Target, a contact-dependent growth inhibition system immunity protein from Burkholderiales: MLDFWGGSVMGVHRILRCLFSACLNQDFDLIFGTADDAIRAFFDHGSRDEVLAAIEEIRAIVNMNLQESEAQKLILEDLGSCYYYPADWPSAALWLNHVVGLLGG

Starting binder, a nanobody: QVQLVQSGGGLVQAGGSLRLSCAASVRVSSLFLIGWYRQAPGKQRELVADILGRDKINYADSGKGRFTISRDNAKNTVYLQMNRLKPEDTAVYYCHAIDLSSGEPRAWGQGTQVTVSS

A model of the two together, with the target as the first chain:
């Protein structure tokens, strides 16, 4: 039986997992300052292909229209963000669209 | 995962100098970030200095003006030059890198002890 994407579940959102786990890691405030600064560092110093792929992956997540509890699990557990967006943002969709803006999308 | 191998620590008297080295298994110029942390006994790990991308250098206040981070791309090595050392600089120093092309992006060196005697 194929998953939702017609392939391996292990490969879904690979670039975004890298962005969140590497840049929004447990020390992001020491390294970058704010979460926005970490995302800006990825935009400024990451490859253009990686930035474009991250935007596409974010937009795909937003278009899934996940329940908020599902989105929190995806972002904070599966994708590994140590930045706790619910403290600052009313929804995952609003925060993720903000991140797209920081990446130039 | 990037492998980071450190050298250059030791015992030095206050006012002295040391240079720490960290050799990487990949081109240091390709790393998203490379730098140094330290951890003294009973204290939280803290940033000392790092290089973001090609040339954006950041120093923590504790070593600013005394510590200099640099890299030698030909040797795939990053350095921390520490001058005018104080007993408060005594800690284990860790090389740290972020490689966005790796499945495990964050890497740490093995640590090296720096001990500054009064």
């Amino acid at each position: 039986m194929l998953d939702f994407w017609g392939g391996s579940v292990m490969g879904v959102h690979r670039i975004l997992r890298c962005l969140f786990s590497a840049c929004l890691n447990q020390d992001f405030d020491l390294i970058f300052g704010t979460a926005d600064d970490a995302i800006r560092a990825f935009f400024d110093h990451g490859s253009r292909d990686e930035v474009l792929a991250a935007i596409e992956e974010i937009r795909a997540i937003v278009n899934m229209n996940l329940q908020e509890s599902e989105a929190q699990k995806l972002i904070l557990e599966d994708l590994g963000s140590c930045y706790y967006y619910p403290a600052d943002w009313p929804s995952a969709a609003l925060w993720l669209n903000h991140v797209v803006g920081l990446l130039g999308g | 995962q990037v492998q980071l191998v450190q050298s250059g620590g030791g015992l030095v008297q206050a006012g002295g100098s040391l240079r720490l080295s960290c050799a990487a298994s990949v081109r240091v110029s390709s790393l998203f970030l490379i730098g140094w942390y330290r951890q003294a006994p009973g204290k939280q790990r803290e940033l000392v200095a790092d290089i973001l991308g090609r040339d954006k250098i950041n120093y923590a206040d504790s070593g600013k003006g005394r510590f200099t981070i640099s890299r030698d791309n030909a040797k795939n090595t990053v350095y921390l030059q520490m001058n005018r050392l104080k007993p408060e600089d005594t800690a284990v120093y860790y090389c740290h890198a972020i490689d966005l092309s790796s499945g495990e992006p964050r890497a740490w060196g093995q640590g090296t002890q720096v001990t500054v005697s009064s």

The site on the target is largely helical. It includes Cys18, Ala22, Cys23, Leu30, Ile31, Phe32, Ala41, Phe42 and His45, along with the polar loop residues Asn25 and Asp27.

Every structure and every change in binding described here is a prediction, not a measurement. Each step makes two swaps in the binder and is compared with the working design, the best one so far. Residues are numbered sequentially along each chain, without an antibody numbering scheme.

## Step 1: positions 32 and 52

Problem: Phenylalanine 32 to tyrosine in CDR1, and leucine 52 to valine in CDR2. The binder's Phe32 nestles among target Cys23, Phe32, Ala41, Phe42 and His45, while Leu52 rests on target Ala41 and His45. What is the verdict?

Solution: Highly detrimental in the prediction, with no reliable pose. A hydroxyl may suit this mostly nonpolar pocket poorly, or valine may be too short. The starting design stays.

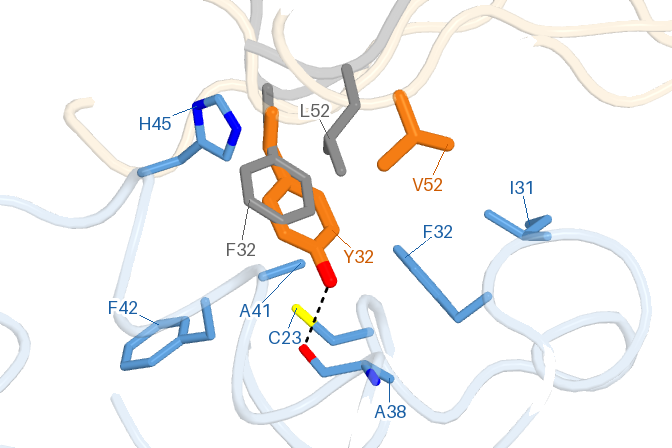
Phenylalanine 32 to tyrosine and leucine 52 to valine near target Phe42 and His45, with old side chains gray, new ones orange and target residues blue. The close-ups each come from a single predicted structure, whose polar contacts are dashed; some don't hold up in repeat predictions, and the text doesn't count them.

## Step 2: positions 100 and 103

Problem: Leucine 100 to phenylalanine and glycine 103 to aspartate, both in CDR3. Leu100 touches target Cys18 and Phe42, and Gly103 has no lasting partner. How does binding change?

Solution: The pair boosts predicted binding and is carried forward. Phe100 additionally reaches target Leu19, Ala22 and Cys23. Asp103 lies against target Arg14 and forms a backbone hydrogen bond with Arg17. Fuller packing could help, as could an acid near two arginines.

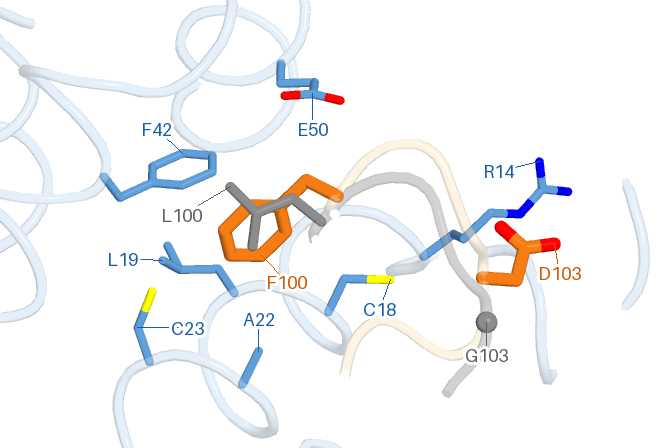
Leucine 100 to phenylalanine and glycine 103 to aspartate, with target Arg14, Cys18 and Phe42.

## Step 3: positions 58 and 100

Problem: Asparagine 58 to arginine and phenylalanine 100 to arginine. Asn58 hydrogen-bonds to the backbone of target Leu30, and Phe100 covers the patch around target Cys18 and Phe42. Where does this variant land relative to the working design?

Solution: Far below it in predicted binding. Arg58 loses the hydrogen bond and only grazes target Ile31. Arg100 keeps target Phe42 and gains a salt bridge with Glu50, which apparently cannot repay the lost contacts.

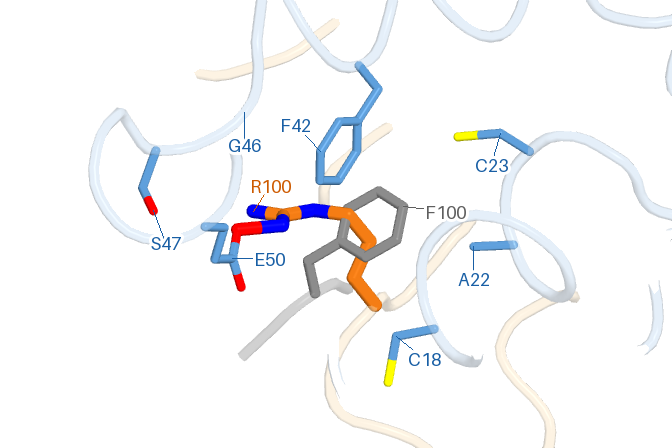
Phenylalanine 100 to arginine, with target Phe42 and Glu50.

## Step 4: positions 50 and 100

Problem: Aspartate 50 to leucine and phenylalanine 100 to histidine. Asp50 brushes target Ile31, and Phe100 still covers its nonpolar patch. Do these swaps strengthen the binder's hold?

Solution: No, predicted binding gets much weaker, and no dependable pose emerges. Histidine's polar ring may suit the patch poorly, though Leu50 could equally be responsible.

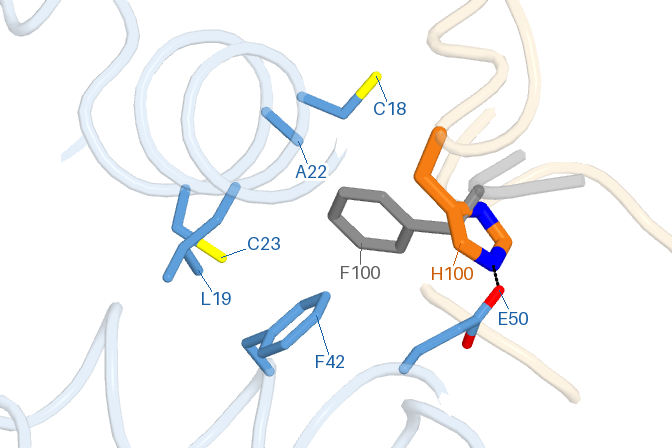
Phenylalanine 100 to histidine, with target Cys18, Ala22 and Phe42.

## Step 5: positions 101 and 106

Problem: Serine 101 to leucine and arginine 106 to asparagine. Ser101 grazes target Glu50. Arg106 lies against target Ala22 and Asn25 and forms a salt bridge with Asp27. Could these swaps weaken the interaction?

Solution: Unlikely; they are predicted to strengthen it, and both join the working design. Asn106 hydrogen-bonds to target Asn25 and Asp27, while Leu101 has no steady partner. The binder shifts, bringing its Tyr37 and Arg45 onto target Leu30 and its Lys56 onto target His45. A compact amide may fit the polar loop better than a long, flexible arginine.

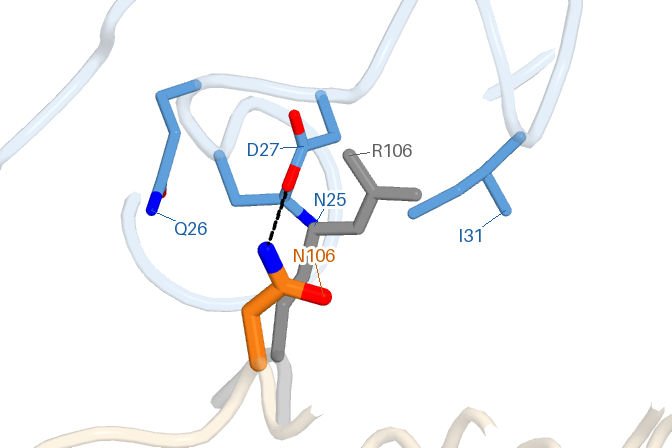
Arginine 106 to asparagine near target Asn25 and Asp27, with the old binder laid onto the new pose.

## Step 6: positions 52 and 101

Problem: Leucine 52 to isoleucine and leucine 101 to isoleucine. Leu52 rests on target His45, and Leu101 makes no regular contact. Is this an improvement?

Solution: No; predicted binding is about the same, so neither swap is kept. Ile52 still meets target His45, and Ile101 only skims target Arg14. Exchanging these isomers seems to disturb little.

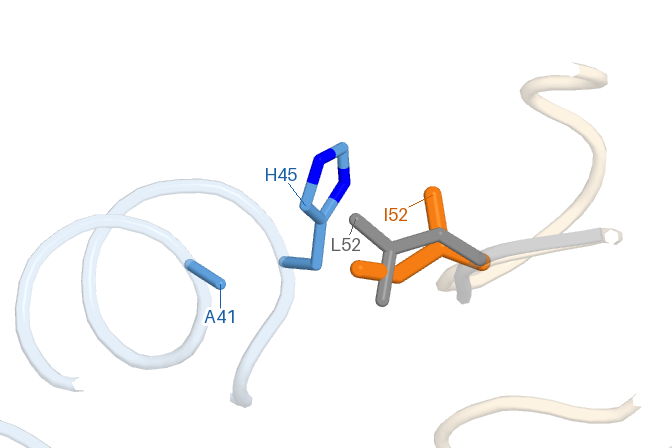
Leucine 52 to isoleucine, with target Ala41 and His45.

## Step 7: positions 105 and 106

Problem: Proline 105 to alanine and asparagine 106 to serine. Pro105 sits on target Ala22, and Asn106 bonds to target Asn25 and Asp27. What is the verdict?

Solution: Strongly detrimental to predicted binding. Ala105 keeps its contact, but Ser106 loses both hydrogen bonds. Serine is probably too short to span them, and removing proline may loosen CDR3.

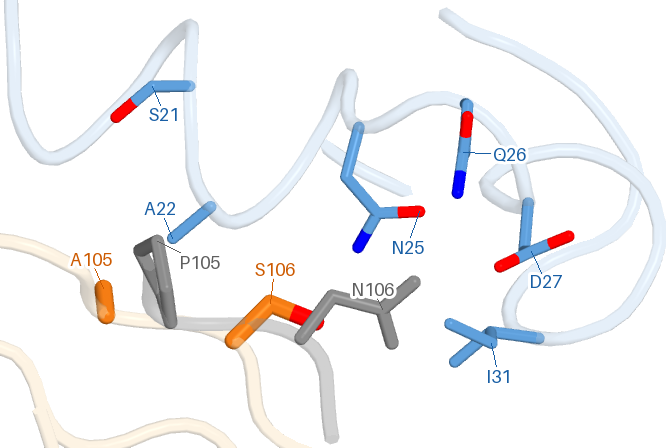
Proline 105 to alanine and asparagine 106 to serine, with target Ala22, Asn25 and Asp27.

## Step 8: positions 52 and 96

Problem: Leucine 52 to threonine and histidine 96 to phenylalanine. Leu52 leans on target His45, and His96 on target Ile31. What happens to binding?

Solution: Predicted binding erodes sharply, and the model cannot place the binder with confidence. Threonine offers less nonpolar surface, and phenylalanine may crowd its neighbours, but both explanations are tentative.

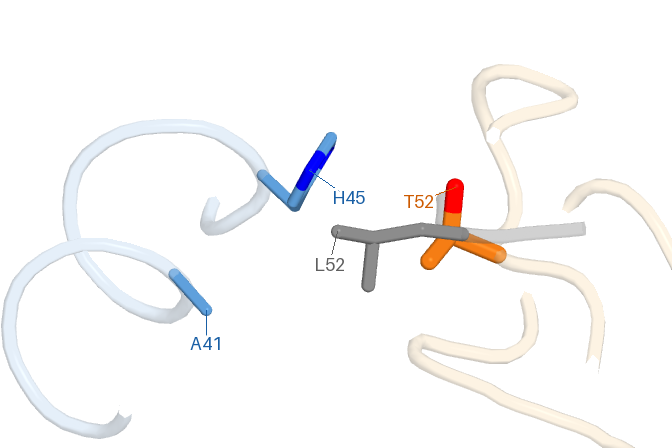
Leucine 52 to threonine, with target Ala41 and His45.

## Step 9: positions 96 and 105

Problem: Histidine 96 to asparagine and proline 105 to phenylalanine. His96 contacts target Ile31, and Pro105 contacts target Ala22. Where does this variant stand against the working design?

Solution: Far below it, as modelled. Asn96 only brushes target Ile31, while Phe105 spreads over target Cys18, Ser21 and Ala22. The wider contact apparently cannot offset thinner packing at 96 or the loss of proline's rigidity.

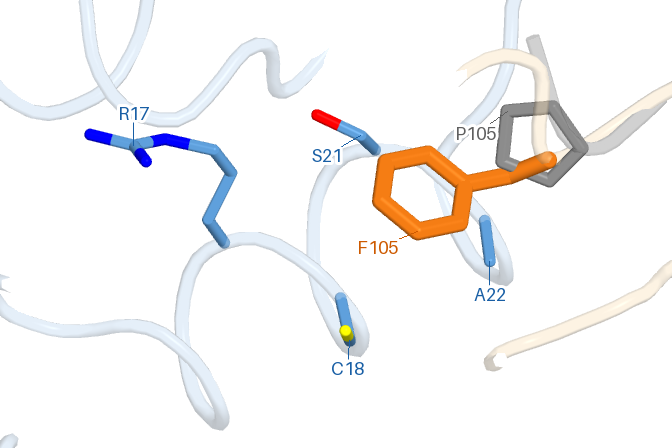
Proline 105 to phenylalanine, with target Cys18, Ser21 and Ala22.

## Step 10: positions 101 and 105

Problem: Leucine 101 to asparagine and proline 105 to phenylalanine. Leu101 has no steady partner, and Pro105 rests on target Ala22. Does the binder hold on more firmly?

Solution: No, its predicted hold is much weaker. Asn101 finds no partner either. Phe105 reaches target Arg17, Cys18, Ser21 and Ala22, but the binder's Asn106 and Trp108 lose their links to target Asp27, and its Ile98 leaves target Ile31. The bulky ring may displace the loop.

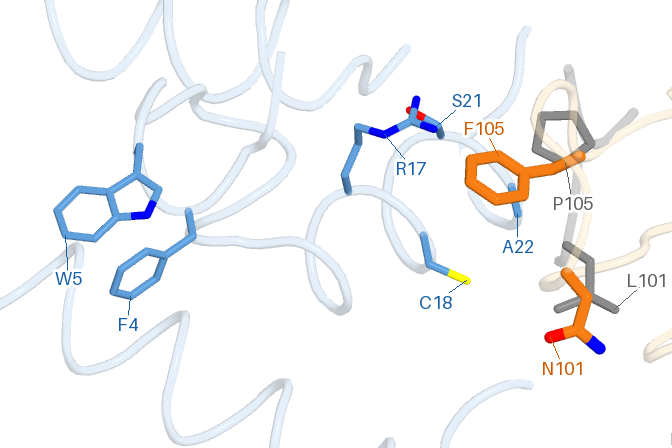
Leucine 101 to asparagine and proline 105 to phenylalanine, with target Arg17, Cys18 and Ala22.

## Step 11: positions 32 and 33

Problem: Phenylalanine 32 to isoleucine and leucine 33 to isoleucine. The binder's Phe32 fits against target Phe32, Ala41, Phe42 and His45, while Leu33 skims target Ile31 and Phe32. Could this weaken the interaction?

Solution: Yes, the prediction is far weaker. Ile32 merely grazes target Cys23, and Ile33 grazes target Ile31. Nonpolar character alone seems insufficient at 32, where isoleucine lacks the ring's reach and flat face.

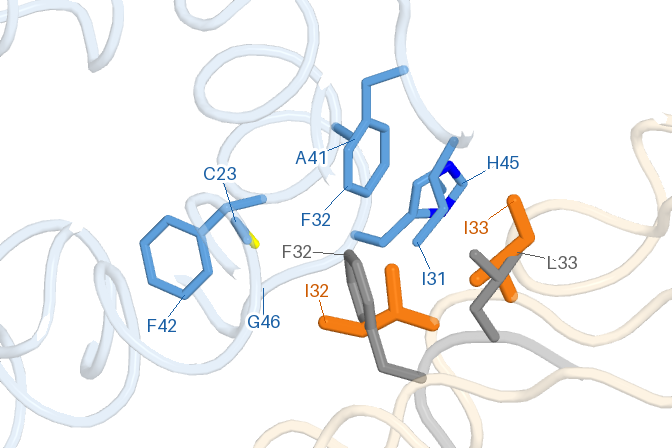
Phenylalanine 32 to isoleucine and leucine 33 to isoleucine, with target Cys23, Ile31 and Phe42.

## Step 12: positions 30 and 106

Problem: Serine 30 to leucine and asparagine 106 to threonine. Ser30 makes no lasting contact, and Asn106 bonds to target Asn25 and Asp27. Does binding improve?

Solution: No, the model gives a large regression and no trustworthy pose. Threonine may fail to replace the amide's hydrogen bonds, though the binder's new Leu30 could also unsettle CDR1.

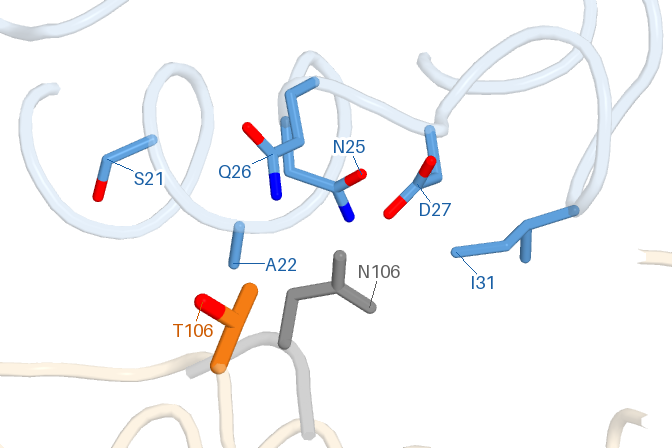
Asparagine 106 to threonine, with target Asn25 and Asp27.

## Step 13: positions 52 and 100

Problem: Leucine 52 to isoleucine and phenylalanine 100 to leucine. Leu52 touches target His45, and Phe100 now lies on target Ala22, Cys23 and Phe42. What is the verdict?

Solution: Beneficial in the prediction, and both swaps are kept. Ile52 stays on target His45, while Leu100 only lightly touches target Cys18, Ala22, Phe42 and Glu50. These contacts do not explain the gain. The smaller leucine may simply suit the pose adopted in step 5.

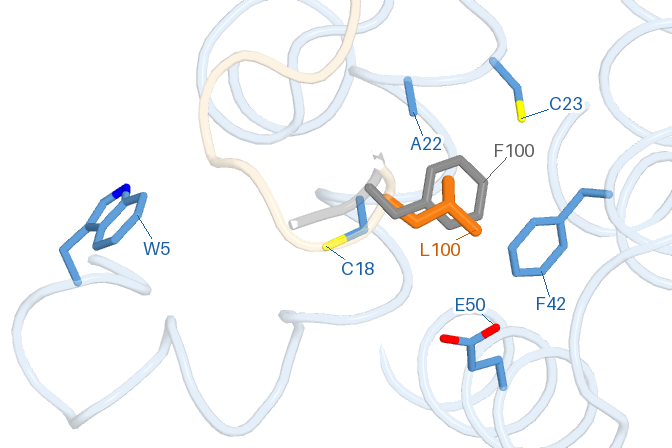
Phenylalanine 100 to leucine, with target Cys18, Ala22 and Phe42.

## Step 14: positions 53 and 100

Problem: Glycine 53 to aspartate and leucine 100 to isoleucine. Gly53 skims target His45, and Leu100 brushes target Cys18, Ala22, Phe42 and Glu50. How does binding respond?

Solution: The pair erodes predicted binding. Asp53 settles against target His45 and Ile100 against target Phe42, so the contacts offer no clear cause. Losing glycine's flexibility, or branching nearer the backbone at 100, may strain a loop.

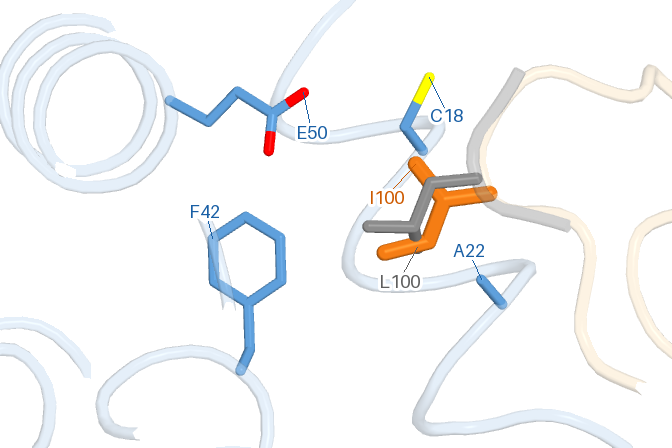
Leucine 100 to isoleucine, with target Cys18 and Phe42.

## Step 15: positions 52 and 98

Problem: Isoleucine 52 to serine and isoleucine 98 to serine. Ile52 meets target His45, and Ile98 lies across target Ile31 and Phe32. Where does this variant land?

Solution: Far below the working design in the prediction, with no convincing pose. Two small polar side chains probably leave too much nonpolar surface uncovered.

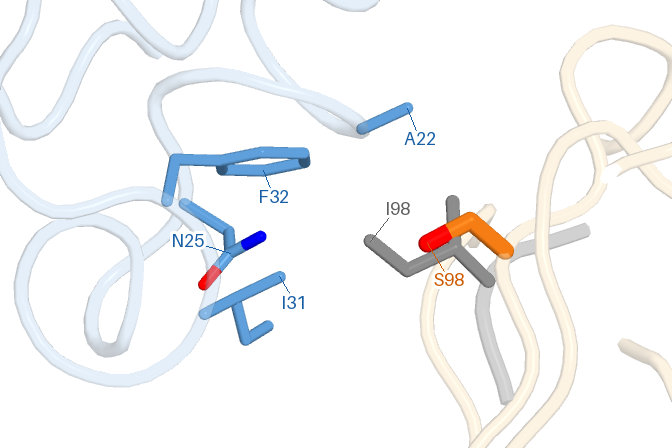
Isoleucine 98 to serine, with target Ile31 and Phe32.

## Step 16: positions 33 and 106

Problem: Leucine 33 to glutamine and asparagine 106 to glycine. Leu33 rests on target Phe32, and Asn106 bonds to target Asn25 and Asp27. Do the swaps strengthen binding?

Solution: No, computed binding gets much weaker. Gln33 moves to target Ile31, which the binder's Ile98 no longer touches, and Gly106 has no steady contact. The missing hydrogen bonds and a polar group beside nonpolar residues may both cost.

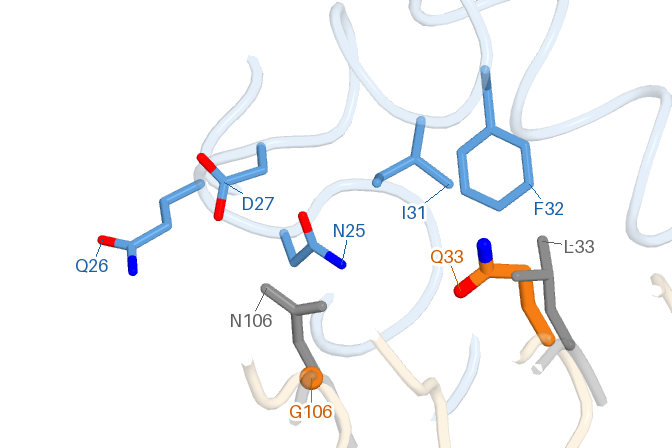
Leucine 33 to glutamine and asparagine 106 to glycine, with target Asn25, Asp27 and Ile31.

## Step 17: positions 33 and 106

Problem: Leucine 33 to isoleucine and asparagine 106 to threonine. As before, Leu33 meets target Phe32, and Asn106 bonds to target Asn25 and Asp27. Could the interaction weaken?

Solution: Yes, it is predicted to weaken greatly. Ile33 keeps its partner, and Thr106 still touches target Asn25 but makes neither hydrogen bond. Their loss is the likeliest cause, although the swaps are not tested separately.

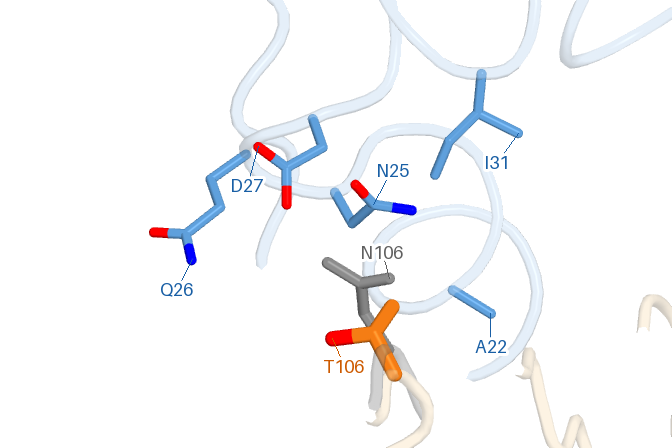
Asparagine 106 to threonine, with target Asn25, Gln26 and Asp27.

## Step 18: positions 32 and 96

Problem: Phenylalanine 32 to methionine and histidine 96 to valine. The binder's Phe32 sits against target Ala41, Phe42 and His45, and His96 against target Ile31. Is this variant an improvement?

Solution: No, it is a large predicted regression, and the pose is uncertain. Both swaps remove flat rings, which a flexible methionine and a short valine may be unable to replace.

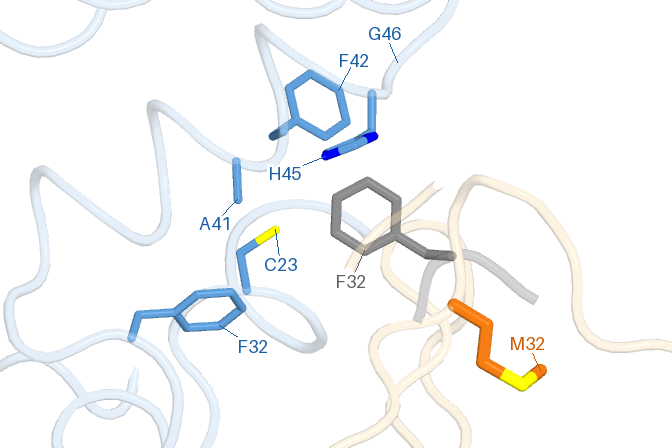
Phenylalanine 32 to methionine, with target Ala41, Phe42 and His45.

## The resulting design

The best design comes from step 13: QVQLVQSGGGLVQAGGSLRLSCAASVRVSSLFLIGWYRQAPGKQRELVADIIGRDKINYADSGKGRFTISRDNAKNTVYLQMNRLKPEDTAVYYCHAIDLLSDEPNAWGQGTQVTVSS

It differs from the start by Ile52, Leu101, Asp103 and Asn106, with position 100 back at leucine. It is predicted to bind far better than the start, in a confidently modelled pose.

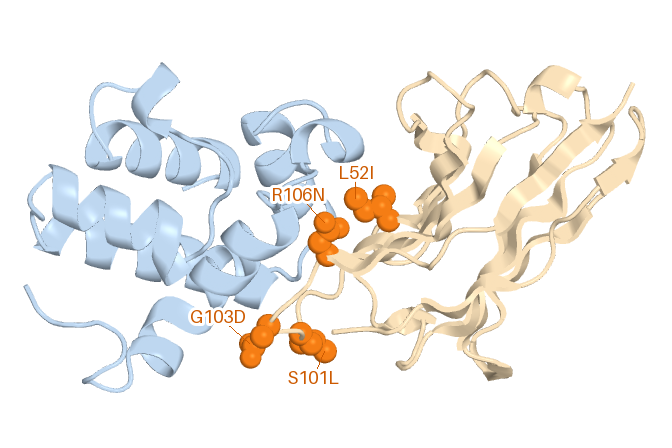
The final complex, with the target pale blue, the binder pale orange and the side chains that differ from the start as orange spheres.

## What this target wants

Because the swaps come in pairs, each preference is an inference. The predictions favor phenylalanine at binder position 32, against target Ala41, Phe42 and His45, and leucine or isoleucine at 52, beside target His45. They favor keeping the binder's Leu33, His96 and Ile98 over target Ile31 and Phe32, and its compact Pro105 on target Ala22. Position 100 does best with leucine or phenylalanine, depending on the surrounding design.

At the polar loop, they favor asparagine at binder position 106, hydrogen-bonded to target Asn25 and Asp27. The binder's framework supports this, with Trp108 bonding to target Asp27 and joining Tyr37 and Arg45 on target Leu30. Leu101 and Asp103 arrive in favorable steps, but their own contributions are unclear.

The predictions discourage replacing Phe32 or His96 in the binder, putting small or polar side chains on the nonpolar patches, adding a bulky ring at 105, and using serine, threonine or glycine at 106. An extra salt bridge or a wider contact does not by itself improve predicted binding.